# Holding an Arginine Ridge and a Greasy Groove: A Nanobody on a Guanylyltransferase

## The site and the starting binder

Today's target is a probable molybdenum cofactor guanylyltransferase from Acidobacteriota, and the binder is a nanobody. The chemical problem is that this site has two characters. One side is helix, with arginines and glutamates pointing outward. The other is a run of loop and strand rich in proline, isoleucine and leucine, with a tryptophan beside it. A binder has to satisfy charge on one side and grease on the other.

Every structure and every binding outcome I describe is a computer prediction from modeled complexes; nothing here was measured.

Here is the target: MSCAGFVLVGGRSSRMGRNKARLPYRGATLLEHIASQVRQAAGSIWLVGPPEDYRDLPYPIIPDLYPDSGPAAGIHAALAAGLAEWNLVAACDMPGLTGAFLAQLLAQARRAAGRGLVPVGPDGRLQPLCAVYHRACLPDFERALAEGRTKLIRLAAELNLPRWPVAEGSWFENLNRPVEWELIAAR

And here is the starting nanobody: QVQLVESGGGLVQPGGSLRLSCAASGFTSRINPMGWYRQAPGKQRELVARFESDGYTTYADSVKGRFTISGDNAKNTVYLQMNSLKPEDTAVYYCNAMGFTLERQITLTIYWGQGTQVTVSS

A model of the two together, with the target as the first chain:
Amino acid sequence: MSCAGFVLVGGRSSRMGRNKARLPYRGATLLEHIASQVRQAAGSIWLVGPPEDYRDLPYPIIPDLYPDSGPAAGIHAALAAGLAEWNLVAACDMPGLTGAFLAQLLAQARRAAGRGLVPVGPDGRLQPLCAVYHRACLPDFERALAEGRTKLIRLAAELNLPRWPVAEGSWFENLNRPVEWELIAAR
Amino acid sequence: QVQLVESGGGLVQPGGSLRLSCAASGFTSRINPMGWYRQAPGKQRELVARFESDGYTTYADSVKGRFTISGDNAKNTVYLQMNSLKPEDTAVYYCNAMGFTLERQITLTIYWGQGTQVTVSS
């Protein structure tokens, strides 16, 4: 049973001349850090997003097939690439993610043997941007995107994937405010 | 140069059958996946069937049980057997393949054939 790891770098994060993926973090960039953690867990690493923005990095990259359709299009592109049965997908703006946590997520998804696994933190929110998708999810993403239904939270609910309760929400904290960007650059 | 060569379309009566094929060339690595999308007038292009190199297949709900995709990895060729055809299957069918080329060795590239018309009418 094969696995592949994906970091979503698409969307509007690079507009306005700033790109969260390129923020300094632990001697490299946030993207390079998250990519190393995903590779540790899944044994491989692929970027999903605009190739022109990352051609200076030595990562294979998959472009979105449905442009301007949000993070659901990124997950779709990962699945459509046909690289593995189990697909670990992570956004690049969750600096707390570790290879060990992601490996647990992937192992739990494979043991549950459903169509994937989505963590749920103590606040009850689904975390579809740090999740595992079985390749069997592809038709649902294809149908939704072809019909213009691009809201990931709604699609994640419709998929009704197995949920993995986690005790701490800190894994999923992301960089949403300018103060947080300044703090991550100091680390 | 990358090429996708499609064949097998045509006119058929409801209940009839057709077999499409698509051969790919010009890729620097194994081509994976390959498959078929279709587009009817006034509609968006939609997935029909998809074949991954390990034999895994994916079908749109509207064609399950009637269409069968298969592949020959050695020839970079995919086939779509379409049985029990309905007027609603009328569309242009496009071969789709993904792979890397010498020019874009690190970017996965998506290629489309020119399309072949399938018309199902009485």

Numbering simply runs along each chain as shown. In the starting model, the binder's CDR2 faces the helices: E52 and D54 both form salt bridges with the target's R135, and R50 reaches the backbone of L79 and A80. CDR3 covers the greasy side, where F100 lies on the target's W46 and I106 and L108 both pair backbone to backbone with I61. This design is our first reference.

## The R135 side and the I61 edge

Trial one is E52→Y/Y56→R/L108→K. In the reference, the binder's E52 pairs with the target's R135, Y56 lies against that same arginine, and L108 rests on I62 and A81. Predicted affinity after E52→Y/Y56→R/L108→K stands far below that of the reference, which stays in place. Y52 now bonds to the backbone of A80, R56 sits against R135 with the same charge, and K108 keeps its backbone pairing but lays its side chain on W46. The likely trouble is positive charge placed beside an arginine and on a greasy surface, though the trial can't divide the blame.

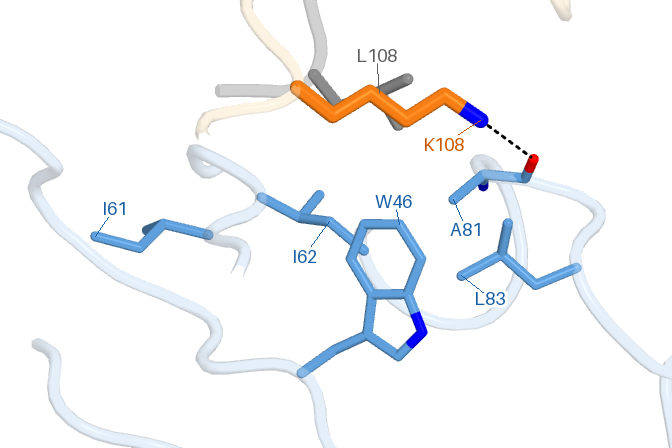
Close-up of L108→K, with the old side chain in gray, the new one in orange, and the target's W46, I61, I62, A81 and L83 in blue. These views use one predicted model apiece and draw its polar contacts as dashes; the text counts only contacts that most of the models share.

Trial two is a single replacement in CDR1, P33→A. The proline rests on the target's A81. If P33→A is introduced into the binder, binding to the target is predicted to stay about the same, so the reference keeps its proline. A33 only grazes A80, while the neighboring N32 moves its hydrogen bond from the backbone of G82 to that of A81. Presumably the proline's contact was small enough to lose cheaply.

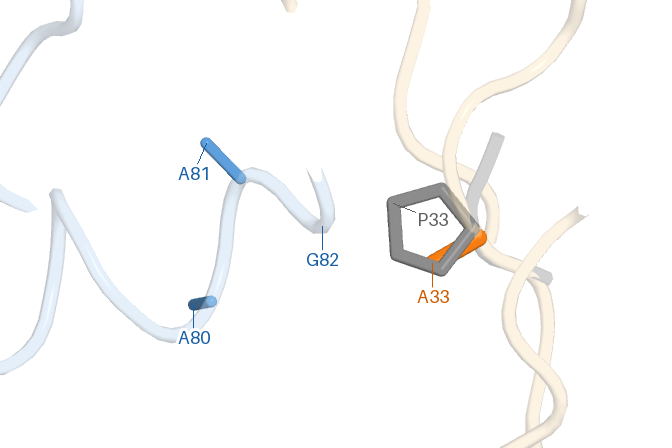
Close-up of P33→A, with the target's A80, A81 and G82.

Trial three is T58→Q/F100→K/I106→L. The binder's T58 touches the target's P139, F100 covers W46, and I106 spans P58, Y59 and P60. The T58→Q/F100→K/I106→L variant is predicted to bind far less strongly than the reference, so none of it is kept. Q58 actually gains a hydrogen bond to the backbone of R135. But K100 only grazes W46, and L106 keeps P58 alone of its three side-chain contacts. Trading an aromatic ring for a charged chain next to tryptophan is a plausible cost, though it isn't isolated here.

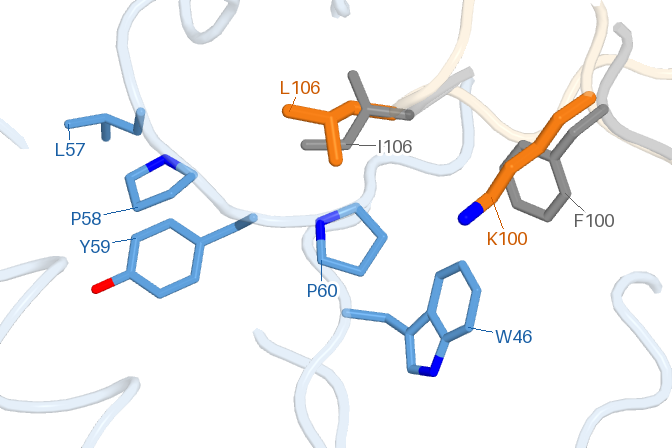
Close-up of I106→L and F100→K, with the target's W46, L57, P58, Y59 and P60.

Trial four is N32→D/E52→D/D54→G. N32 bonds to the backbone of the target's G82, and the two acids share R135. The predicted grip of the N32→D/E52→D/D54→G variant on the target loosens, and by a lot; the reference holds. D52 still pairs with R135, but G54 reaches nothing steadily and D32 merely brushes A81. Glycine has no side chain, so one of the two acids facing R135 is gone, which probably hurts.

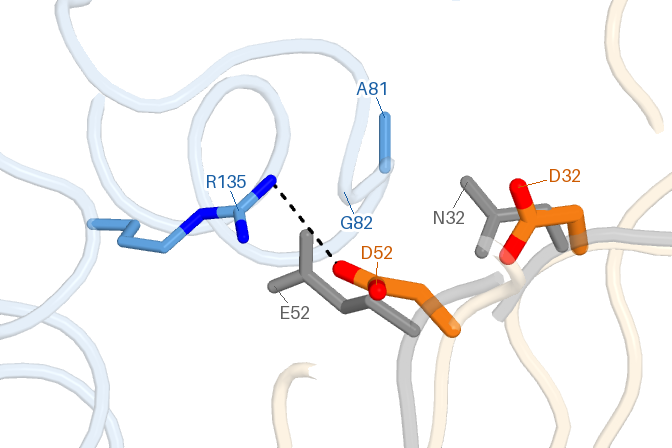
Close-up of E52→D and N32→D, with the target's A81, G82 and R135.

Trial five is N32→K/P33→G/Y56→R. You know the old contacts: N32 on the G82 backbone, P33 on A81, Y56 on R135. Consider N32→K/P33→G/Y56→R. Relative to the reference, the affinity of this binder for the target is predicted to be lowered, again by a wide margin, and the reference is unchanged. The model gives no trustworthy placement for this variant, so there are no new contacts to read. From the earlier pose, R56 would bring positive charge towards R135, a likely problem.

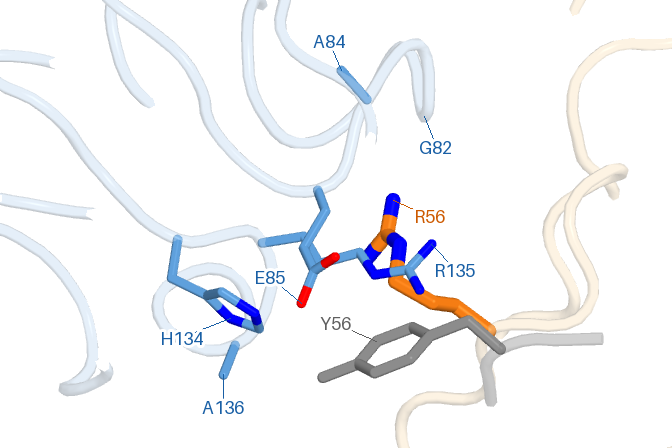
Close-up of Y56→R laid onto the earlier design's pose, with the target's G82, A84, E85, H134, R135 and A136.

## The proline loop, P58 to P60

Trial six is I106→P, on its own. That isoleucine lies across the target's P58, Y59 and P60 and pairs through its backbone with I61. As a result of I106→P, predicted affinity increases, a plain gain, and P106 enters the reference. The new proline itself touches less: P60, plus the backbone pairing with I61. Its neighbors do more. F100 now reaches I62 and L83 as well as W46, and Q105 bonds to the backbone of Y54. My inference is that the benefit comes through those neighbors.

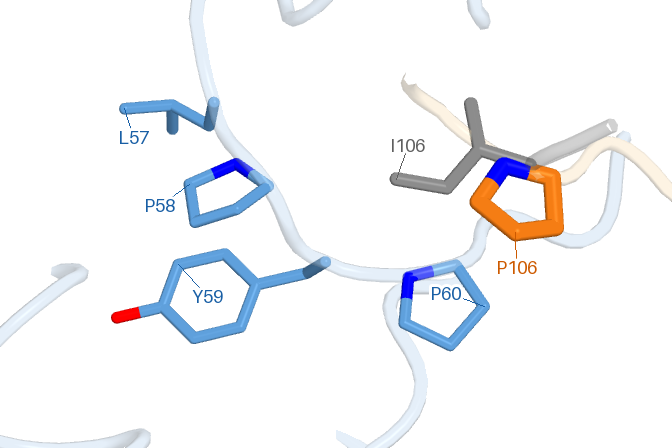
Close-up of I106→P, with the target's L57, P58, Y59 and P60.

Trial seven works on the same loop: F100→M/P106→F/L108→W. In the new reference, F100 touches the target's W46, I62 and L83, P106 touches P60, and L108 touches I62 and A81. Predicted affinity after F100→M/P106→F/L108→W stands far below that of the reference, which keeps all three old residues. M100 holds only W46, and F106 has only its backbone pairing. W108 spreads over W46, A81 and L83, yet Q105 loses its bonds to the backbone of Y54 and Y59. The tryptophan's extra contacts seemingly don't repay those losses.

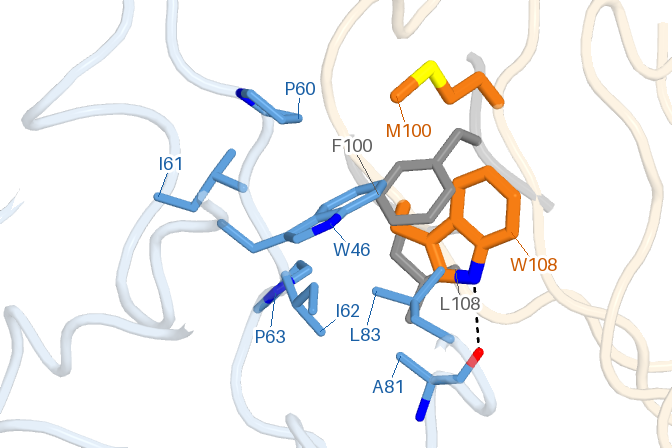
Close-up of L108→W and F100→M, with the target's W46, P60, I61, I62, P63, A81 and L83.

## The helix side, L79 to P139

Trial eight is P33→Y/R50→K/T58→V. R50 is the busy one: it bonds to the backbone of the target's L79 and A80 and lies on A80 and L138. P33 now only grazes A80 and A81, and T58 touches P139. If P33→Y/R50→K/T58→V is introduced into the binder, binding to the target is predicted to weaken greatly, so the reference stands. Y33 does settle on A80 and A81, and V58 keeps P139. K50, however, holds just the A80 backbone and L138. Lysine keeps the charge but probably can't match arginine's reach across several partners.

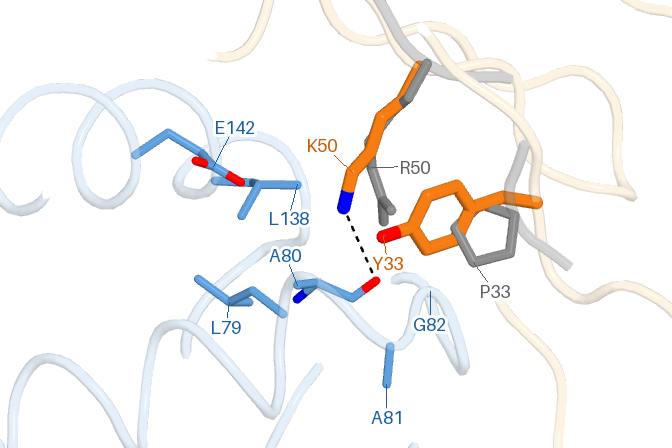
Close-up of R50→K and P33→Y, with the target's L79, A80, A81, G82, L138 and E142.

Trial nine is P33→S/R50→E/Y59→F. The binder's Y59 only brushes the target's P139; R50 has the contacts just described. The P33→S/R50→E/Y59→F variant is predicted to bind much less strongly than the reference, and nothing carries forward. No reliable pose emerges, so the contacts can't explain it. Reversing the charge at 50 is a reasonable suspect.

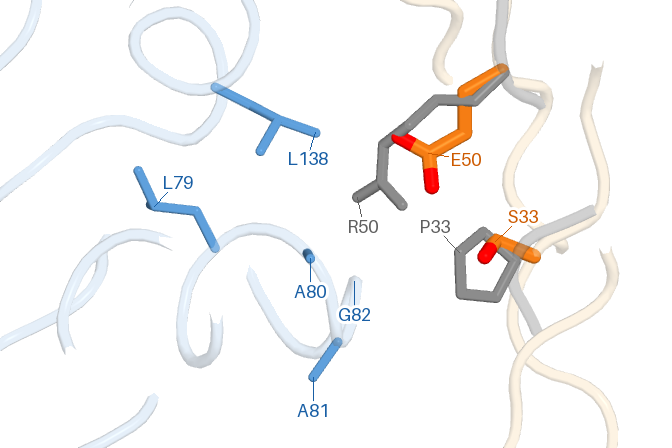
Close-up of R50→E and P33→S laid onto the earlier design's pose, with the target's L79, A80, A81, G82 and L138.

Trial ten is R50→D/Y56→F/F100→Y. Here R50 is joined by Y56, which lies on the target's R135, and F100, which sits among W46, I62 and L83. The predicted grip of the R50→D/Y56→F/F100→Y variant on the target loosens severely, and the reference remains. Again the modeled pose is too uncertain to read. An acid in place of R50 is once more the likeliest culprit, but the other two replacements can't be cleared.

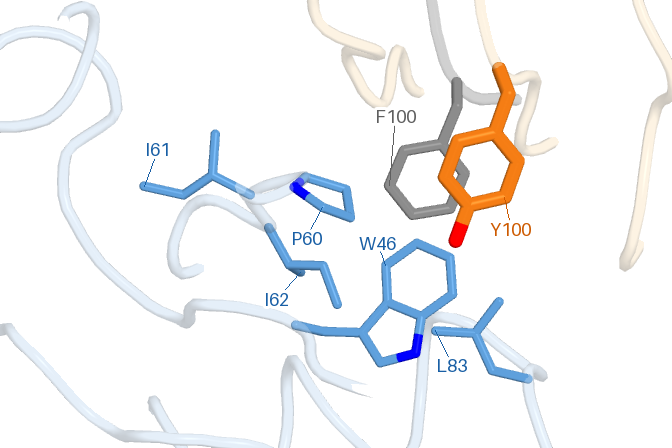
Close-up of F100→Y laid onto the earlier design's pose, with the target's W46, P60, I61, I62 and L83.

Trial eleven is T58→I alone. The threonine touches the target's P139. Consider T58→I. Relative to the reference, the affinity of this binder for the target is predicted to be neither raised nor lowered, so threonine stays. I58 adds L138 to its contact with P139. Why that brings no gain, the contacts don't say.

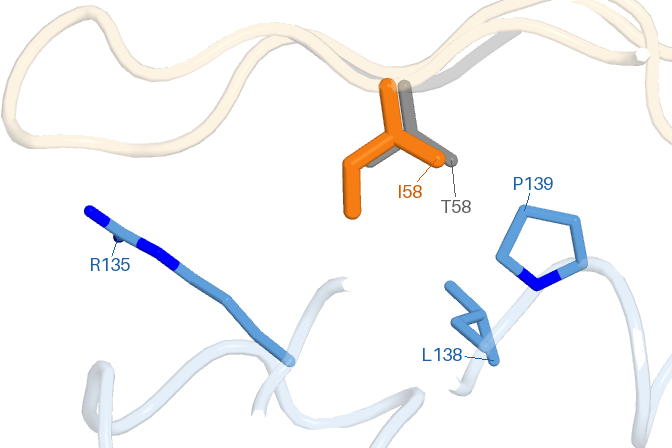
Close-up of T58→I, with the target's R135, L138 and P139.

## Around G82 and the P51 strip

Trial twelve is E52→L/T107→I/L108→Y. E52 pairs with the target's R135, T107 touches P51 and I61, and L108 touches I62 and A81. As a result of E52→L/T107→I/L108→Y, predicted affinity decreases sharply; the reference is untouched. L52 turns to G82, I107 keeps only P51, and Y108 retains its old partners. Nearby, R50 loses its bond to the L79 backbone and M98 leaves A80. Several modest losses may add up, but the trial can't rank them.

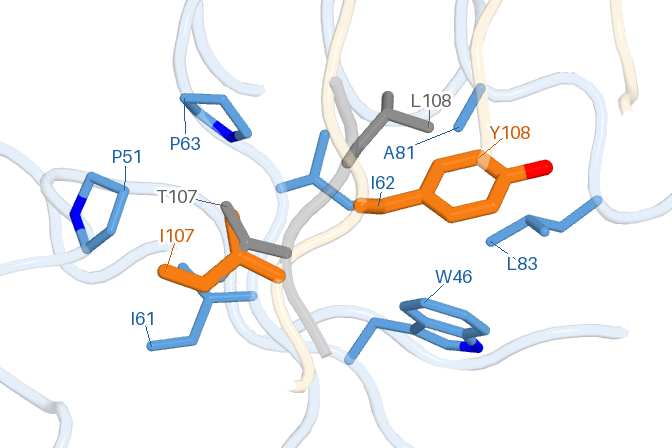
Close-up of L108→Y and T107→I, with the target's W46, P51, I61, I62, P63, A81 and L83.

Trial thirteen isolates that CDR2 position: E52→P, giving up the salt bridge to the target's R135. Predicted affinity after E52→P stands below that of the reference, a plain drop, so E52 remains. P52 finds no steady partner, and N32 and R50 lose their bonds to the backbone of G82 and L79. R104 gains one to the backbone of D56. The likely reason is a lost salt bridge with nothing put in its place.

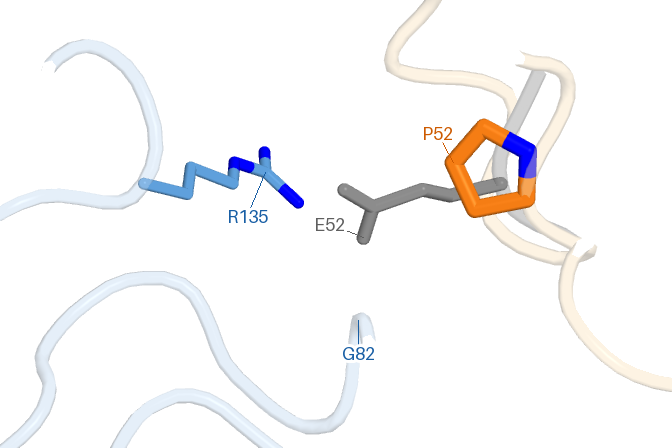
Close-up of E52→P, with the target's G82 and R135.

Trial fourteen is P33→V/E52→V/T109→K. P33 grazes the target's A80 and A81, E52 pairs with R135, and T109 has no steady contact. If P33→V/E52→V/T109→K is introduced into the binder, binding to the target is predicted to improve, plainly, and all three replacements join the reference. V52 rests on G82, V33 still only grazes the helix end, and K109 touches nothing steadily. N32 bonds to the A81 backbone, and M98 adds L65. Perhaps V52's greasy contact offsets the lost salt bridge, while D54 still holds R135. No single replacement can claim the gain.

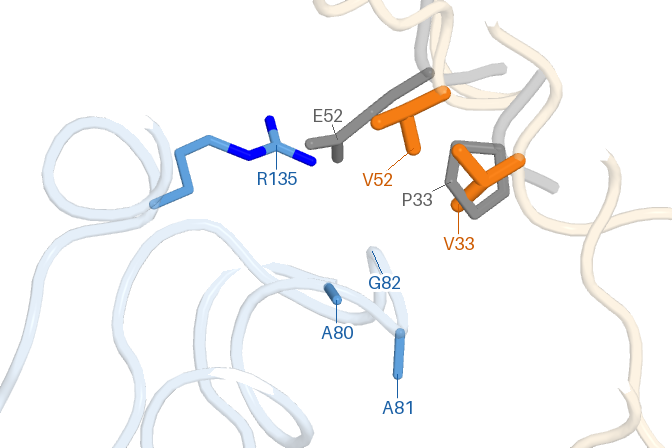
Close-up of E52→V and P33→V, with the target's A80, A81, G82 and R135.

## From R135 to P60 and P139

Trial fifteen is D54→G/P106→L/I110→L. D54 pairs with the target's R135, P106 touches P60, and I110 touches L65. The D54→G/P106→L/I110→L variant is predicted to bind far less strongly than the reference, which is kept. No dependable pose comes out. With E52 already gone, removing D54 takes away the remaining acid on R135, a likely cost.

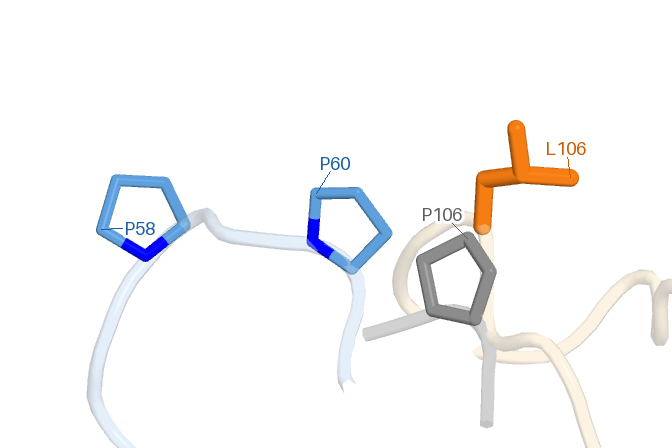
Close-up of P106→L, with the target's P58 and P60.

Trial sixteen puts T58→I into the newer reference, where T58 still touches the target's P139. The predicted grip of the T58→I variant on the target neither tightens nor loosens, and threonine stays. As before, I58 adds L138, and as before the contacts don't explain why this doesn't help.

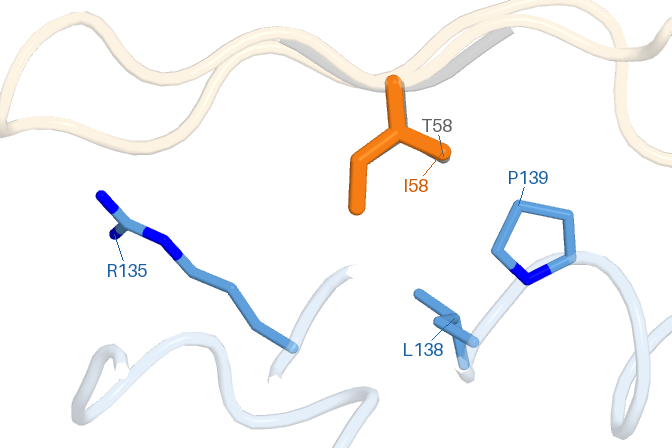
Close-up of T58→I, with the target's R135, L138 and P139.

The overall best is therefore the design from trial fourteen, carrying P33→V, E52→V, I106→P and T109→K. It is predicted to bind far more strongly than the start. Its sequence: QVQLVESGGGLVQPGGSLRLSCAASGFTSRINVMGWYRQAPGKQRELVARFVSDGYTTYADSVKGRFTISGDNAKNTVYLQMNSLKPEDTAVYYCNAMGFTLERQPTLKIYWGQGTQVTVSS

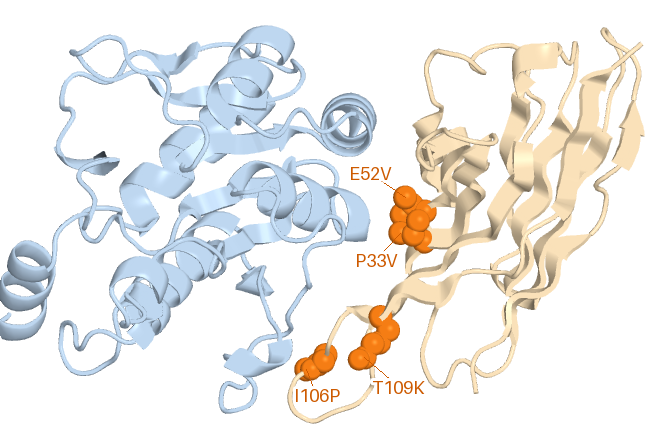
The whole final complex, with the target in pale blue, the binder in pale orange, and the side chains that differ from the start as orange spheres.

## What this target wants from a binder

On the helix side, the predictions favor arginine at 50, bonded to the target's backbone near A80; lysine, glutamate and aspartate each appeared in variants whose predicted affinity fell far, always in company. They favor an acid at 54 for R135, since both variants with glycine there fell far, and they speak against arginine at 56. Position 52 is subtler: proline alone is predicted to hurt, while valine is accepted alongside two other replacements. Positions 33 and 58 tolerate some change, as P33→A and T58→I show.

On the greasy side, the predictions favor phenylalanine at 100 against W46, I62 and L83, proline at 106 by P60, and leucine at 108 by I62 and A81. Of these, only the proline was tested alone. What to avoid is positive charge near R135 or on the greasy groove, and probably bulk at 106 or 108 bought at the expense of neighboring contacts.